Researcher: The target is the Vivid PAS protein VVD from Drepanopeziza brunnea f. sp. 'multigermtubi', or possibly one domain of it: MNGYPSENQQRNLQQPFFEMQDAAAAGGQYGGDSNIFSQIKDLYAPSGIDVLNILLAVKCRPNPQIDIGNIDSGVALVLCDADDLDNPIVYCSEPFMSLTGYDSADIIGKNCRFLQHPPGQKCADRDIISTNSAARRKVKHNNLHGMESQTRFVNFRIDGSRFNNILTLIPVHWEGRNYIVGLQADEGRIYR

The starting minibinder is: DIDENENDNKIEYVYFVKIQMLERLAKRLERKGKSKKIIKQVKRLIRFYKKALRKRIKERKAQ

Predicted structure:
């Protein structure tokens, strides 16, 4: 009974961070520097979702299935809202934008599948379609069972170039809502 | 007894990881040449969580 933190105890662990965020958001922010917190986009989604605490929950999750190393906004990642229609991206890191060439305005609100096609068109390559379809089935299977997945996808950058994306998907529950953290790694750059 | 120590260690570890994440963020912001105000605010968060962690460790050891 007393050996493990309850959901309320976990929130109390995070409460000092929330209190500083709330003060910054209230319009009477620390030192009148409201633009400063809007410029720390590495910590917050455009909707105000606390990405830092979600990534912390992922790193410290009780039953890790896949070794993800250190994660923060310094790695290529996205956060998807699993409770919203079609799991839209609600946050993307700067390294993700650098990897794909897309800006946040192009990324937020979309499902990650948009990367499976060249910009402005659907991929017609039968081998790529087959590879990505098999990868999607594996992800769907693991997602239905609440499991983490790590799967290779063929993705396209905004300039039309392709890369093999080693995509790691970690489901996370935070403050009553389900999210998916998507970590990306360019297979062609891992060994360079 | 053991469970209580493991719970305290888990909470302290969560604080430690959060501090490390913020420290890496501050270093990235410095390398990117972001404003000193932003970096100072991140460093204030780091100091806040370090103080909270030290207080929690002290209270645990006093039991």
């Amino acid at each position: 009974m007393n050996g493990y933190p309850s959901e309320n105890q976990q929130r109390n662990l995070q409460q000092p961070f929330f209190e500083m965020q709330d003060a910054a958001a209230a319009g009477g922010q620390y030192g009148g520097d409201s633009n400063i917190f809007s410029q720390i986009k590495d910590l917050y989604a455009p909707s105000g979702i606390d990405v830092l605490n979600i990534l912390l929950a992922v790193k410290c999750r009780p039953n890790p299935q896949i070794d993800i190393g250190n994660i923060d906004s310094g790695v290529a990642l996205v956060l998807c809202d699993a409770d919203d229609l079609d799991n839209p991206i609600v946050y993307c890191s700067e390294p993700f934008m650098s990897l794909t060439g897309y800006d946040s305005a192009d990324i937020i609100g979309k499902n990650c599948r948009f990367l499976q096609h060249p910009p402005g068109q659907k991929c017609a390559d039968r081998d790529i379609i087959s590879t990505n379809s098999a990868a999607r089935r594996k992800v769907k299977h693991n997602n239905l069972h609440g499991m983490e997945s790590q799967t290779r996808f063929v993705n396209f950058r905004i300039d039309g170039s392709r890369f093999n994306n080693i995509l790691t998907l970690i489901p996370v529950h935070w403050e009553g809502r389900n999210y998916i953290v998507g970590l990306q790694a360019d297979e062609g750059r891992i060994y360079r | 007894d053991i469970d209580e120590n493991e719970n305290d260690n888990k909470i302290e570890y969560v604080y430690f990881v959060k501090i490390q994440m913020l420290e890496r963020l501050a270093k990235r912001l410095e390398r990117k040449g972001k404003s000193k105000k932003i970096i100072k605010q991140v460093k204030r968060l780091i100091r806040f969580y370090k103080k909270a962690l030290r207080k929690r460790i002290k209270e645990r050891k006093a039991q």

Where does it sit?

Modeller: Its first helix lies along the target's Leu52, Leu55, Leu56, Lys59 and Cys60 and reaches the acidic Asp72 and Glu94. Its second helix meets the target's Ile36, Gln39 and Ile40. All structures and binding outcomes here are computed, not measured.

Researcher: Each trial mutates the parent, the best design so far. Is the effect of phenylalanine in place of the binder's Tyr13 positive, negative or null?

Modeller: Strongly negative for predicted affinity, with no reliable pose. Tyr13, in the first helix, rests against the target's Cys60. Phenylalanine lacks only the hydroxyl, which has no modelled hydrogen bond to the target, so the contacts don't explain the drop.

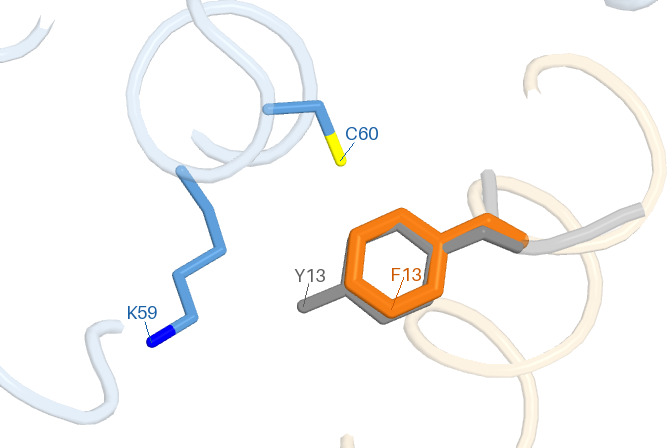
Phenylalanine in place of Tyr13, overlaid on the parent's pose near the target's Lys59 and Cys60, with the old side chain gray, the new one orange and target residues blue. Dashes in these pictures mark polar contacts in a single prediction; the text goes by what most predictions agree on, which may be fewer bonds.

Researcher: Is lysine in place of Glu4, with alanine in place of Gln41, an upgrade?

Modeller: More of a predicted sidegrade, so the parent stays. Neither residue at position 4 holds a contact with the target. In the second helix, alanine touches the target's Ile36 just as glutamine does, suggesting that a short side chain suffices there.

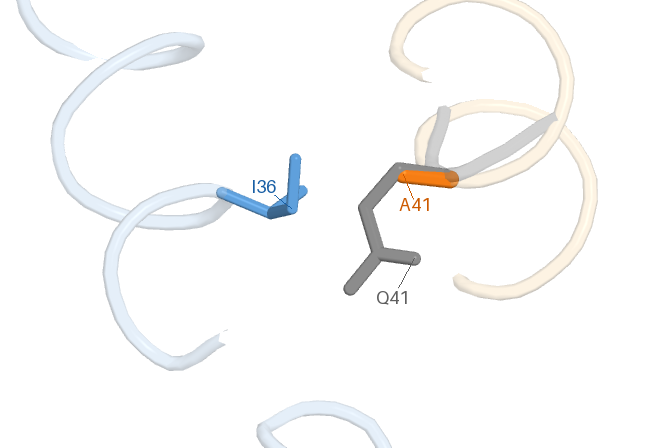
Alanine in place of Gln41, beside the target's Ile36.

Researcher: Quick sanity check on leucine in place of Tyr49 plus lysine in place of Arg56: gain, loss or wash?

Modeller: A predicted gain, and this becomes the parent. Both mutations are in the second helix, where one trades a ring for a smaller hydrophobic group and the other keeps a positive charge. Neither position has a lasting target contact before or after, so the cause is unclear.

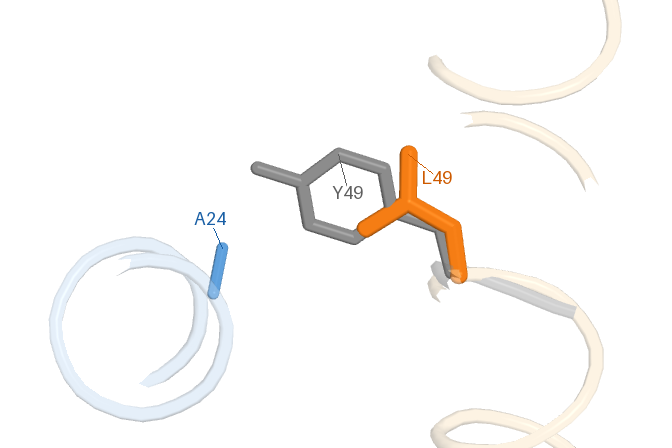
Leucine in place of Tyr49, near the target's Ala24.

Researcher: Would a variant with proline in place of Val17 and tyrosine in place of Leu45 be preferred over the parent?

Modeller: No, the parent is predicted to bind far better, and the variant has no trustworthy pose. Val17 nestles against the target's Leu56, Lys59 and Cys60, and Leu45 against its Phe37 and Ile40. Proline could distort the first helix, or tyrosine could crowd the second helix's contact.

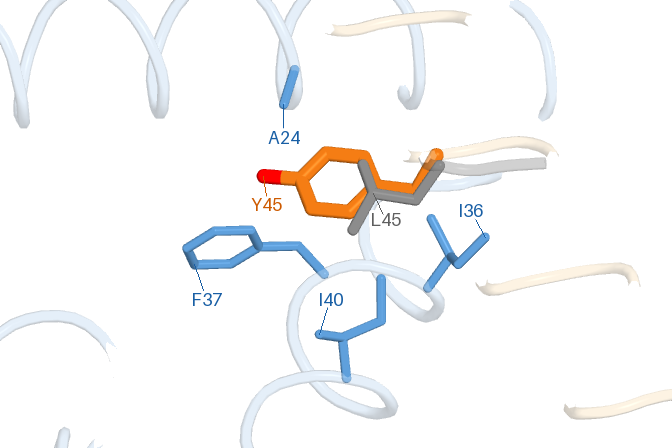
Tyrosine in place of Leu45, with the target's Ala24, Ile36, Phe37 and Ile40.

Researcher: How do glutamine in place of Asn7 and tyrosine in place of Arg44 affect affinity?

Modeller: Positively, in the prediction, and both are carried forward. Asn7 has no stable contact, while the longer glutamine just reaches the target's Gln15. Arg44 only grazes the target's Gly31, Asp33 and Ile36, whereas tyrosine lies against its Tyr30 and Ile36. A ring may suit that surface better, though either mutation could be responsible.

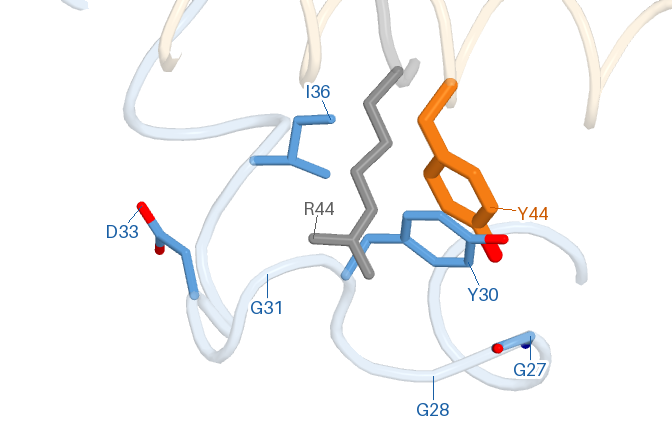
Tyrosine in place of Arg44, with target residues including Tyr30, Gly31, Asp33 and Ile36.

Researcher: Is phenylalanine in place of Tyr13 an upgrade when paired with methionine in place of Val42?

Modeller: No, a large predicted downgrade, without a dependable pose. In the parent, Tyr13 meets the target's Cys60 and Val42 its Ile40. Phenylalanine alone has already done comparable harm, so this says little about methionine.

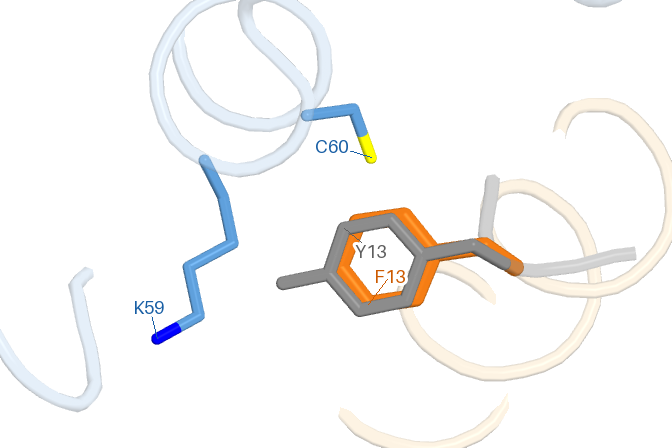
Phenylalanine in place of Tyr13, near the target's Lys59 and Cys60.

Researcher: Phenylalanine in place of Arg28: gain, loss or wash?

Modeller: A heavy predicted loss, and the binder's placement becomes uncertain. From the first helix, Arg28 forms a salt bridge with the target's Asp72, hydrogen-bonds to its Ser73 and touches its Gly74. An uncharged ring can supply neither polar interaction, which probably explains the result.

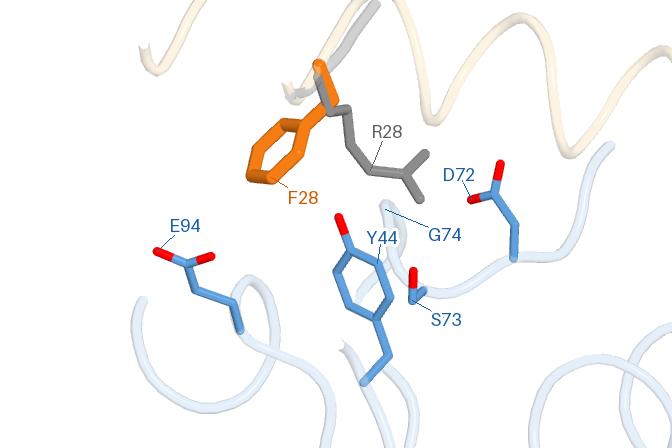
Phenylalanine in place of Arg28, overlaid on the parent's pose near the target's Asp72, Ser73 and Gly74.

Researcher: Would methionine in place of Lys10, with valine in place of Lys18, engage the target better?

Modeller: No, the parent is predicted to bind better. Met10 reaches the target's Lys59 and Cys60, where lysine has no firm contact. But Lys18 touches the target's Met20 and Leu56 and hydrogen-bonds to its Asn53, and valine keeps only Met20. The pose shifts too, taking the binder's Tyr13 and Val14 off Cys60. Losing lysine's reach may matter, but the mutations aren't separated.

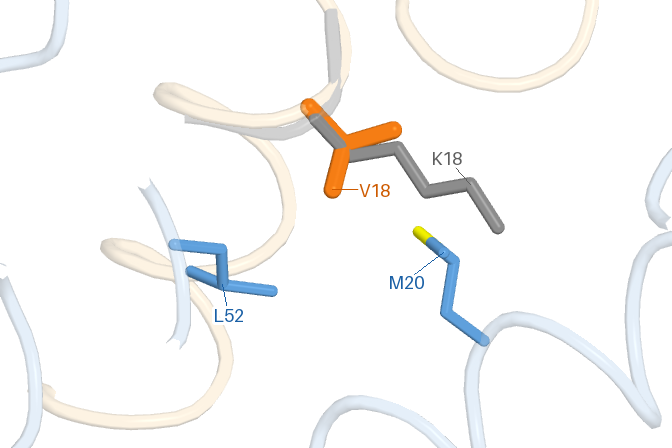
Valine in place of Lys18, with the target's Met20 and Leu52.

Researcher: Is the effect of histidine in place of Tyr15 and lysine in place of Arg47 positive, negative or null?

Modeller: Negative, as modelled, so neither is kept. Histidine retains Tyr15's contact with the target's Met20 and adds its Phe17, while position 47 stays clear of the target. Elsewhere, the binder's Lys18 leaves Met20, and its Lys56 loses a salt bridge that the parent makes with the target's Glu19. Those losses may outweigh the added contact.

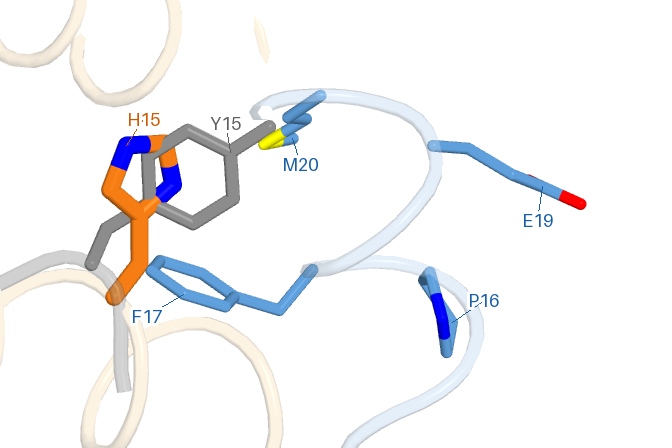
Histidine in place of Tyr15, with the target's Pro16, Phe17, Glu19 and Met20.

Researcher: Is arginine in place of both Val14 and Lys18 an upgrade?

Modeller: No, a steep predicted downgrade, with no credible pose. Val14 sits among the target's Pro16, Leu56 and Cys60, a largely nonpolar spot that seems ill suited to a long, charged side chain. Arginine at 18 keeps the charge but might upset the hydrogen bond to the target's Asn53.

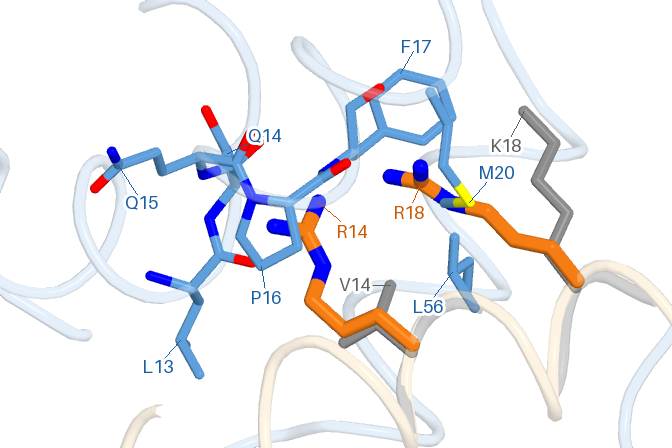
Arginine in place of Val14 and Lys18, overlaid on the parent's pose near target residues including Pro16, Met20 and Leu56.

Researcher: Quick check on valine in place of Ile11 plus tyrosine in place of Leu29: gain, loss or wash?

Modeller: A large predicted loss. Position 11 moves from the target's Pro16 to its Glu19, and Tyr29 only brushes the target's Leu43, which leucine sits against. The binder shifts, its Val14 leaving the target's Cys60 and its Val42 leaving Ile40. Changing side-chain size at either end of the first helix may unseat it.

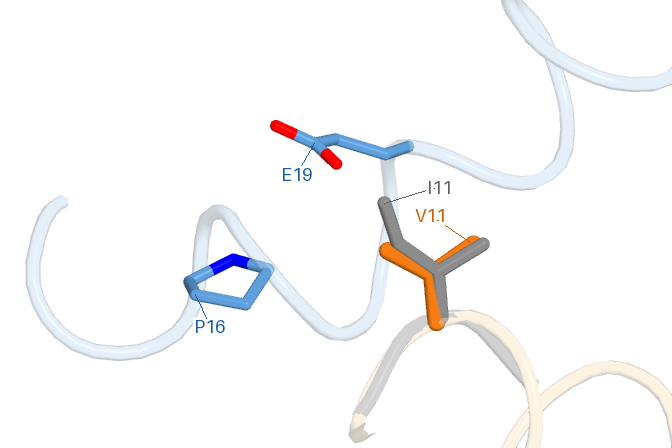
Valine in place of Ile11, with the target's Pro16 and Glu19.

Researcher: Would alanine in place of Val17 be preferred over the parent?

Modeller: No, the parent's predicted binding is much stronger. Alanine hardly reaches the target's Leu56, Lys59 and Cys60, all of which valine fits against. Nearby contacts rearrange, with the binder's Val14 losing the target's Leu56 and its Tyr15 losing Met20. Alanine favors helices, so the missing hydrophobic bulk is the likelier cause.

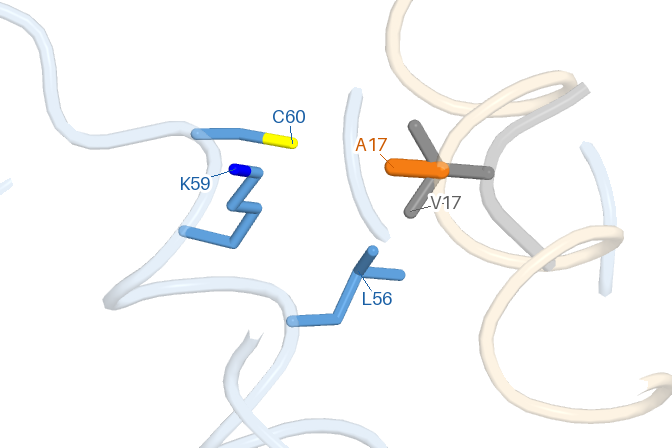
Alanine in place of Val17, with the target's Leu56, Lys59 and Cys60.

Researcher: What effect does lysine in place of Arg47 have alone?

Modeller: Essentially null in the prediction, and the parent stays. Both side chains are positive, and neither holds on to the target. That points to histidine at 15 as the source of the earlier pair's loss.

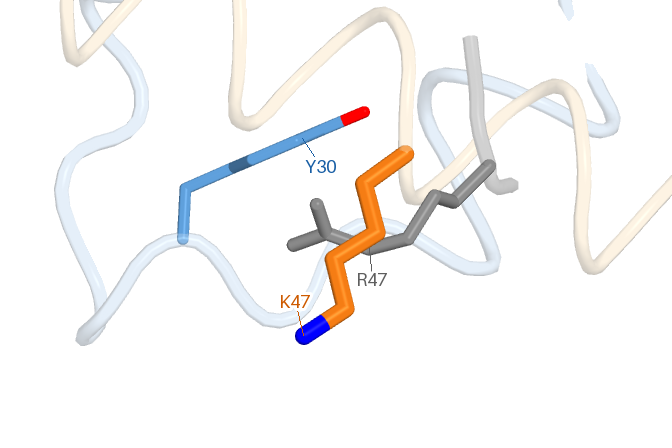
Lysine in place of Arg47, near the target's Tyr30.

Researcher: Is valine in place of Lys32 an upgrade?

Modeller: No, a predicted downgrade. Late in the first helix, Lys32 forms a salt bridge with the target's Glu94, while the short, neutral valine finds no partner. The binder's Arg28 also loses its bridge to the target's Asp72, so these charge pairs may support each other.

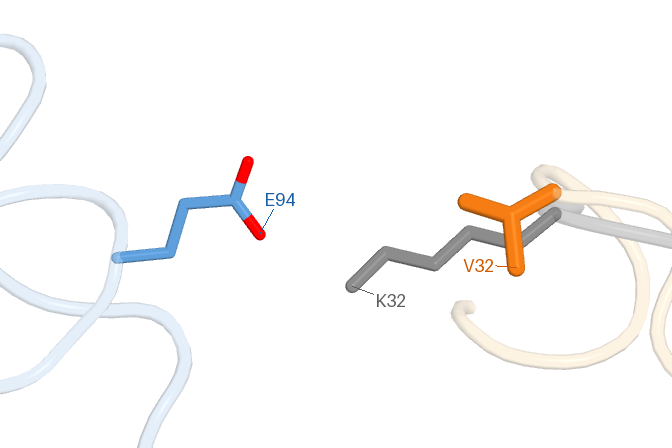
Valine in place of Lys32, with the target's Glu94.

Researcher: Valine in place of Ile11, with aspartate in place of Tyr13: gain, loss or wash?

Modeller: A major predicted loss. Position 11 lets go of the target's Pro16, position 13 of its Cys60, and the binder's Phe48 of the target's Ala24. Both replacements are smaller and aspartate adds a charge, so lost packing is plausible, but the blame can't be divided.

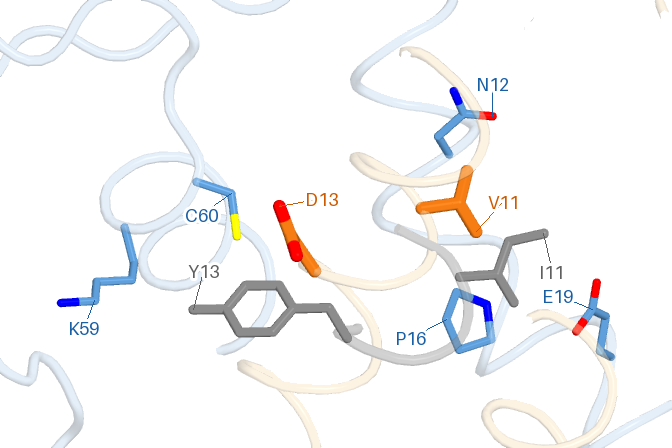
Valine in place of Ile11 and aspartate in place of Tyr13, with target residues including Pro16 and Cys60.

Researcher: Would tyrosine in place of Lys10 be preferred for engaging the target?

Modeller: Yes, it is predicted to bind far better and becomes the parent. Lysine has no lasting contact, but tyrosine lies against the target's Leu13 and Pro16 and hydrogen-bonds to the Leu13 backbone. The binder's Gln7 also gains hydrogen bonds to the target's Gln15 and the backbone of its Asn12. A ring with a polar tip appears to anchor this end of the helix.

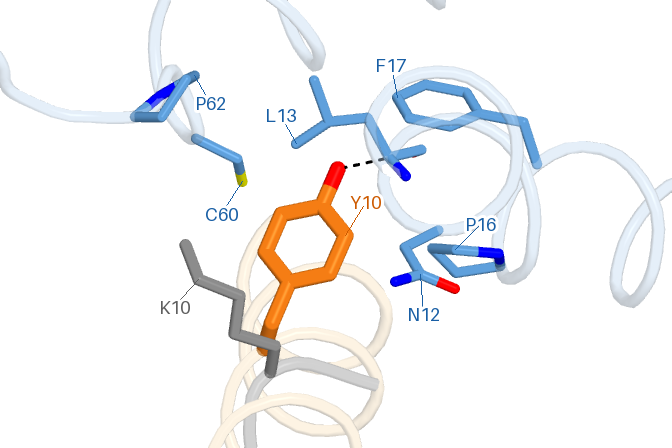
Tyrosine in place of Lys10, with target residues including Asn12, Leu13 and Pro16.

Researcher: Is the effect of lysine in place of Arg24 positive, negative or null?

Modeller: Sharply negative for predicted affinity. Lysine keeps the salt bridge to the target's Asp72 but loses arginine's contact with its Asn70. Farther along the helix, the binder's Gln7 loses its hydrogen bonds. Charge alone seems insufficient, and arginine's longer, broader end may help position the helix.

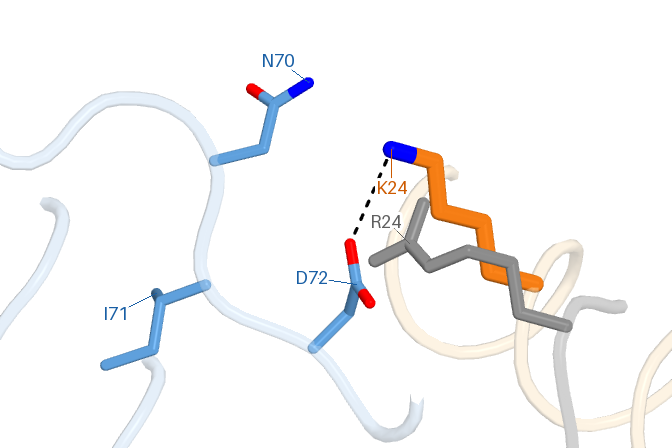
Lysine in place of Arg24, with the target's Asn70, Ile71 and Asp72.

Researcher: Is phenylalanine in place of Tyr15 an upgrade?

Modeller: No, a predicted downgrade. In this parent, Tyr15 touches the target's Pro16 and Met20 and hydrogen-bonds to its Glu19. Phenylalanine keeps only Met20. The binder's Tyr10 picks up the target's Cys60, but its Gln7 again loses its hydrogen bonds. Since histidine also appears to hurt, tyrosine's combination of length and hydroxyl probably matters.

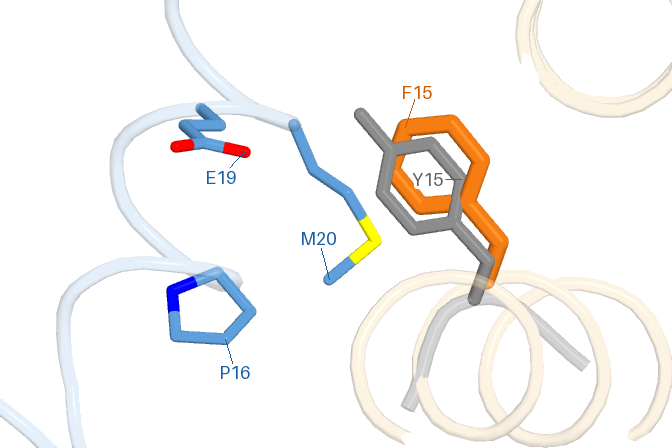
Phenylalanine in place of Tyr15, with the target's Pro16, Glu19 and Met20.

Researcher: Which design comes out best overall?

Modeller: The one carrying Gln7, Tyr10, Tyr44, Leu49 and Lys56. It has a confidently modelled interface and is predicted to bind far better than the start. Its sequence is: DIDENEQDNYIEYVYFVKIQMLERLAKRLERKGKSKKIIKQVKYLIRFLKKALRKKIKERKAQ

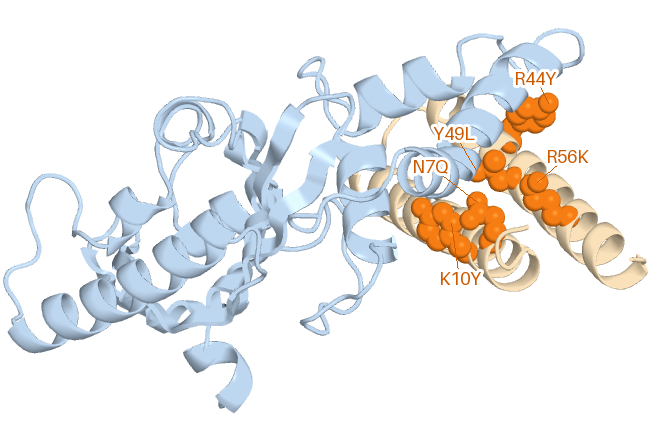
The final complex, with the target pale blue, the binder pale orange and side chains that differ from the start as orange spheres.

Researcher: So what does this target want from a binder?

Modeller: The predictions favor a first helix with a hydrophobic middle. The binder's Val14, Val17 and Met21 cover the target's patch from Leu52 to Cys60, with Lys18 reaching its Asn53. At one end, they favor tyrosines at binder positions 10, 13 and 15, facing the target's Leu13, Cys60 and Glu19 respectively. At the other, they favor arginines at 24 and 28 for the target's Asp72, and lysine at 32 for its Glu94.

The second helix adds Val42 and Leu45 against the target's Ile40, Tyr44 beside its Gly31 and Gly32, Leu49 on its Met20 and Lys56 paired with its Glu19, though none of these is tested alone. Binder positions 4, 41 and 47 tolerate the changes tried.

The predictions argue against shrinking the binder's Val17, removing its charges at 28 or 32 and, less certainly, putting proline or a bulky charge into the hydrophobic middle. They also disfavor swaps that look conservative: phenylalanine in place of Tyr13 or Tyr15, and lysine in place of Arg24.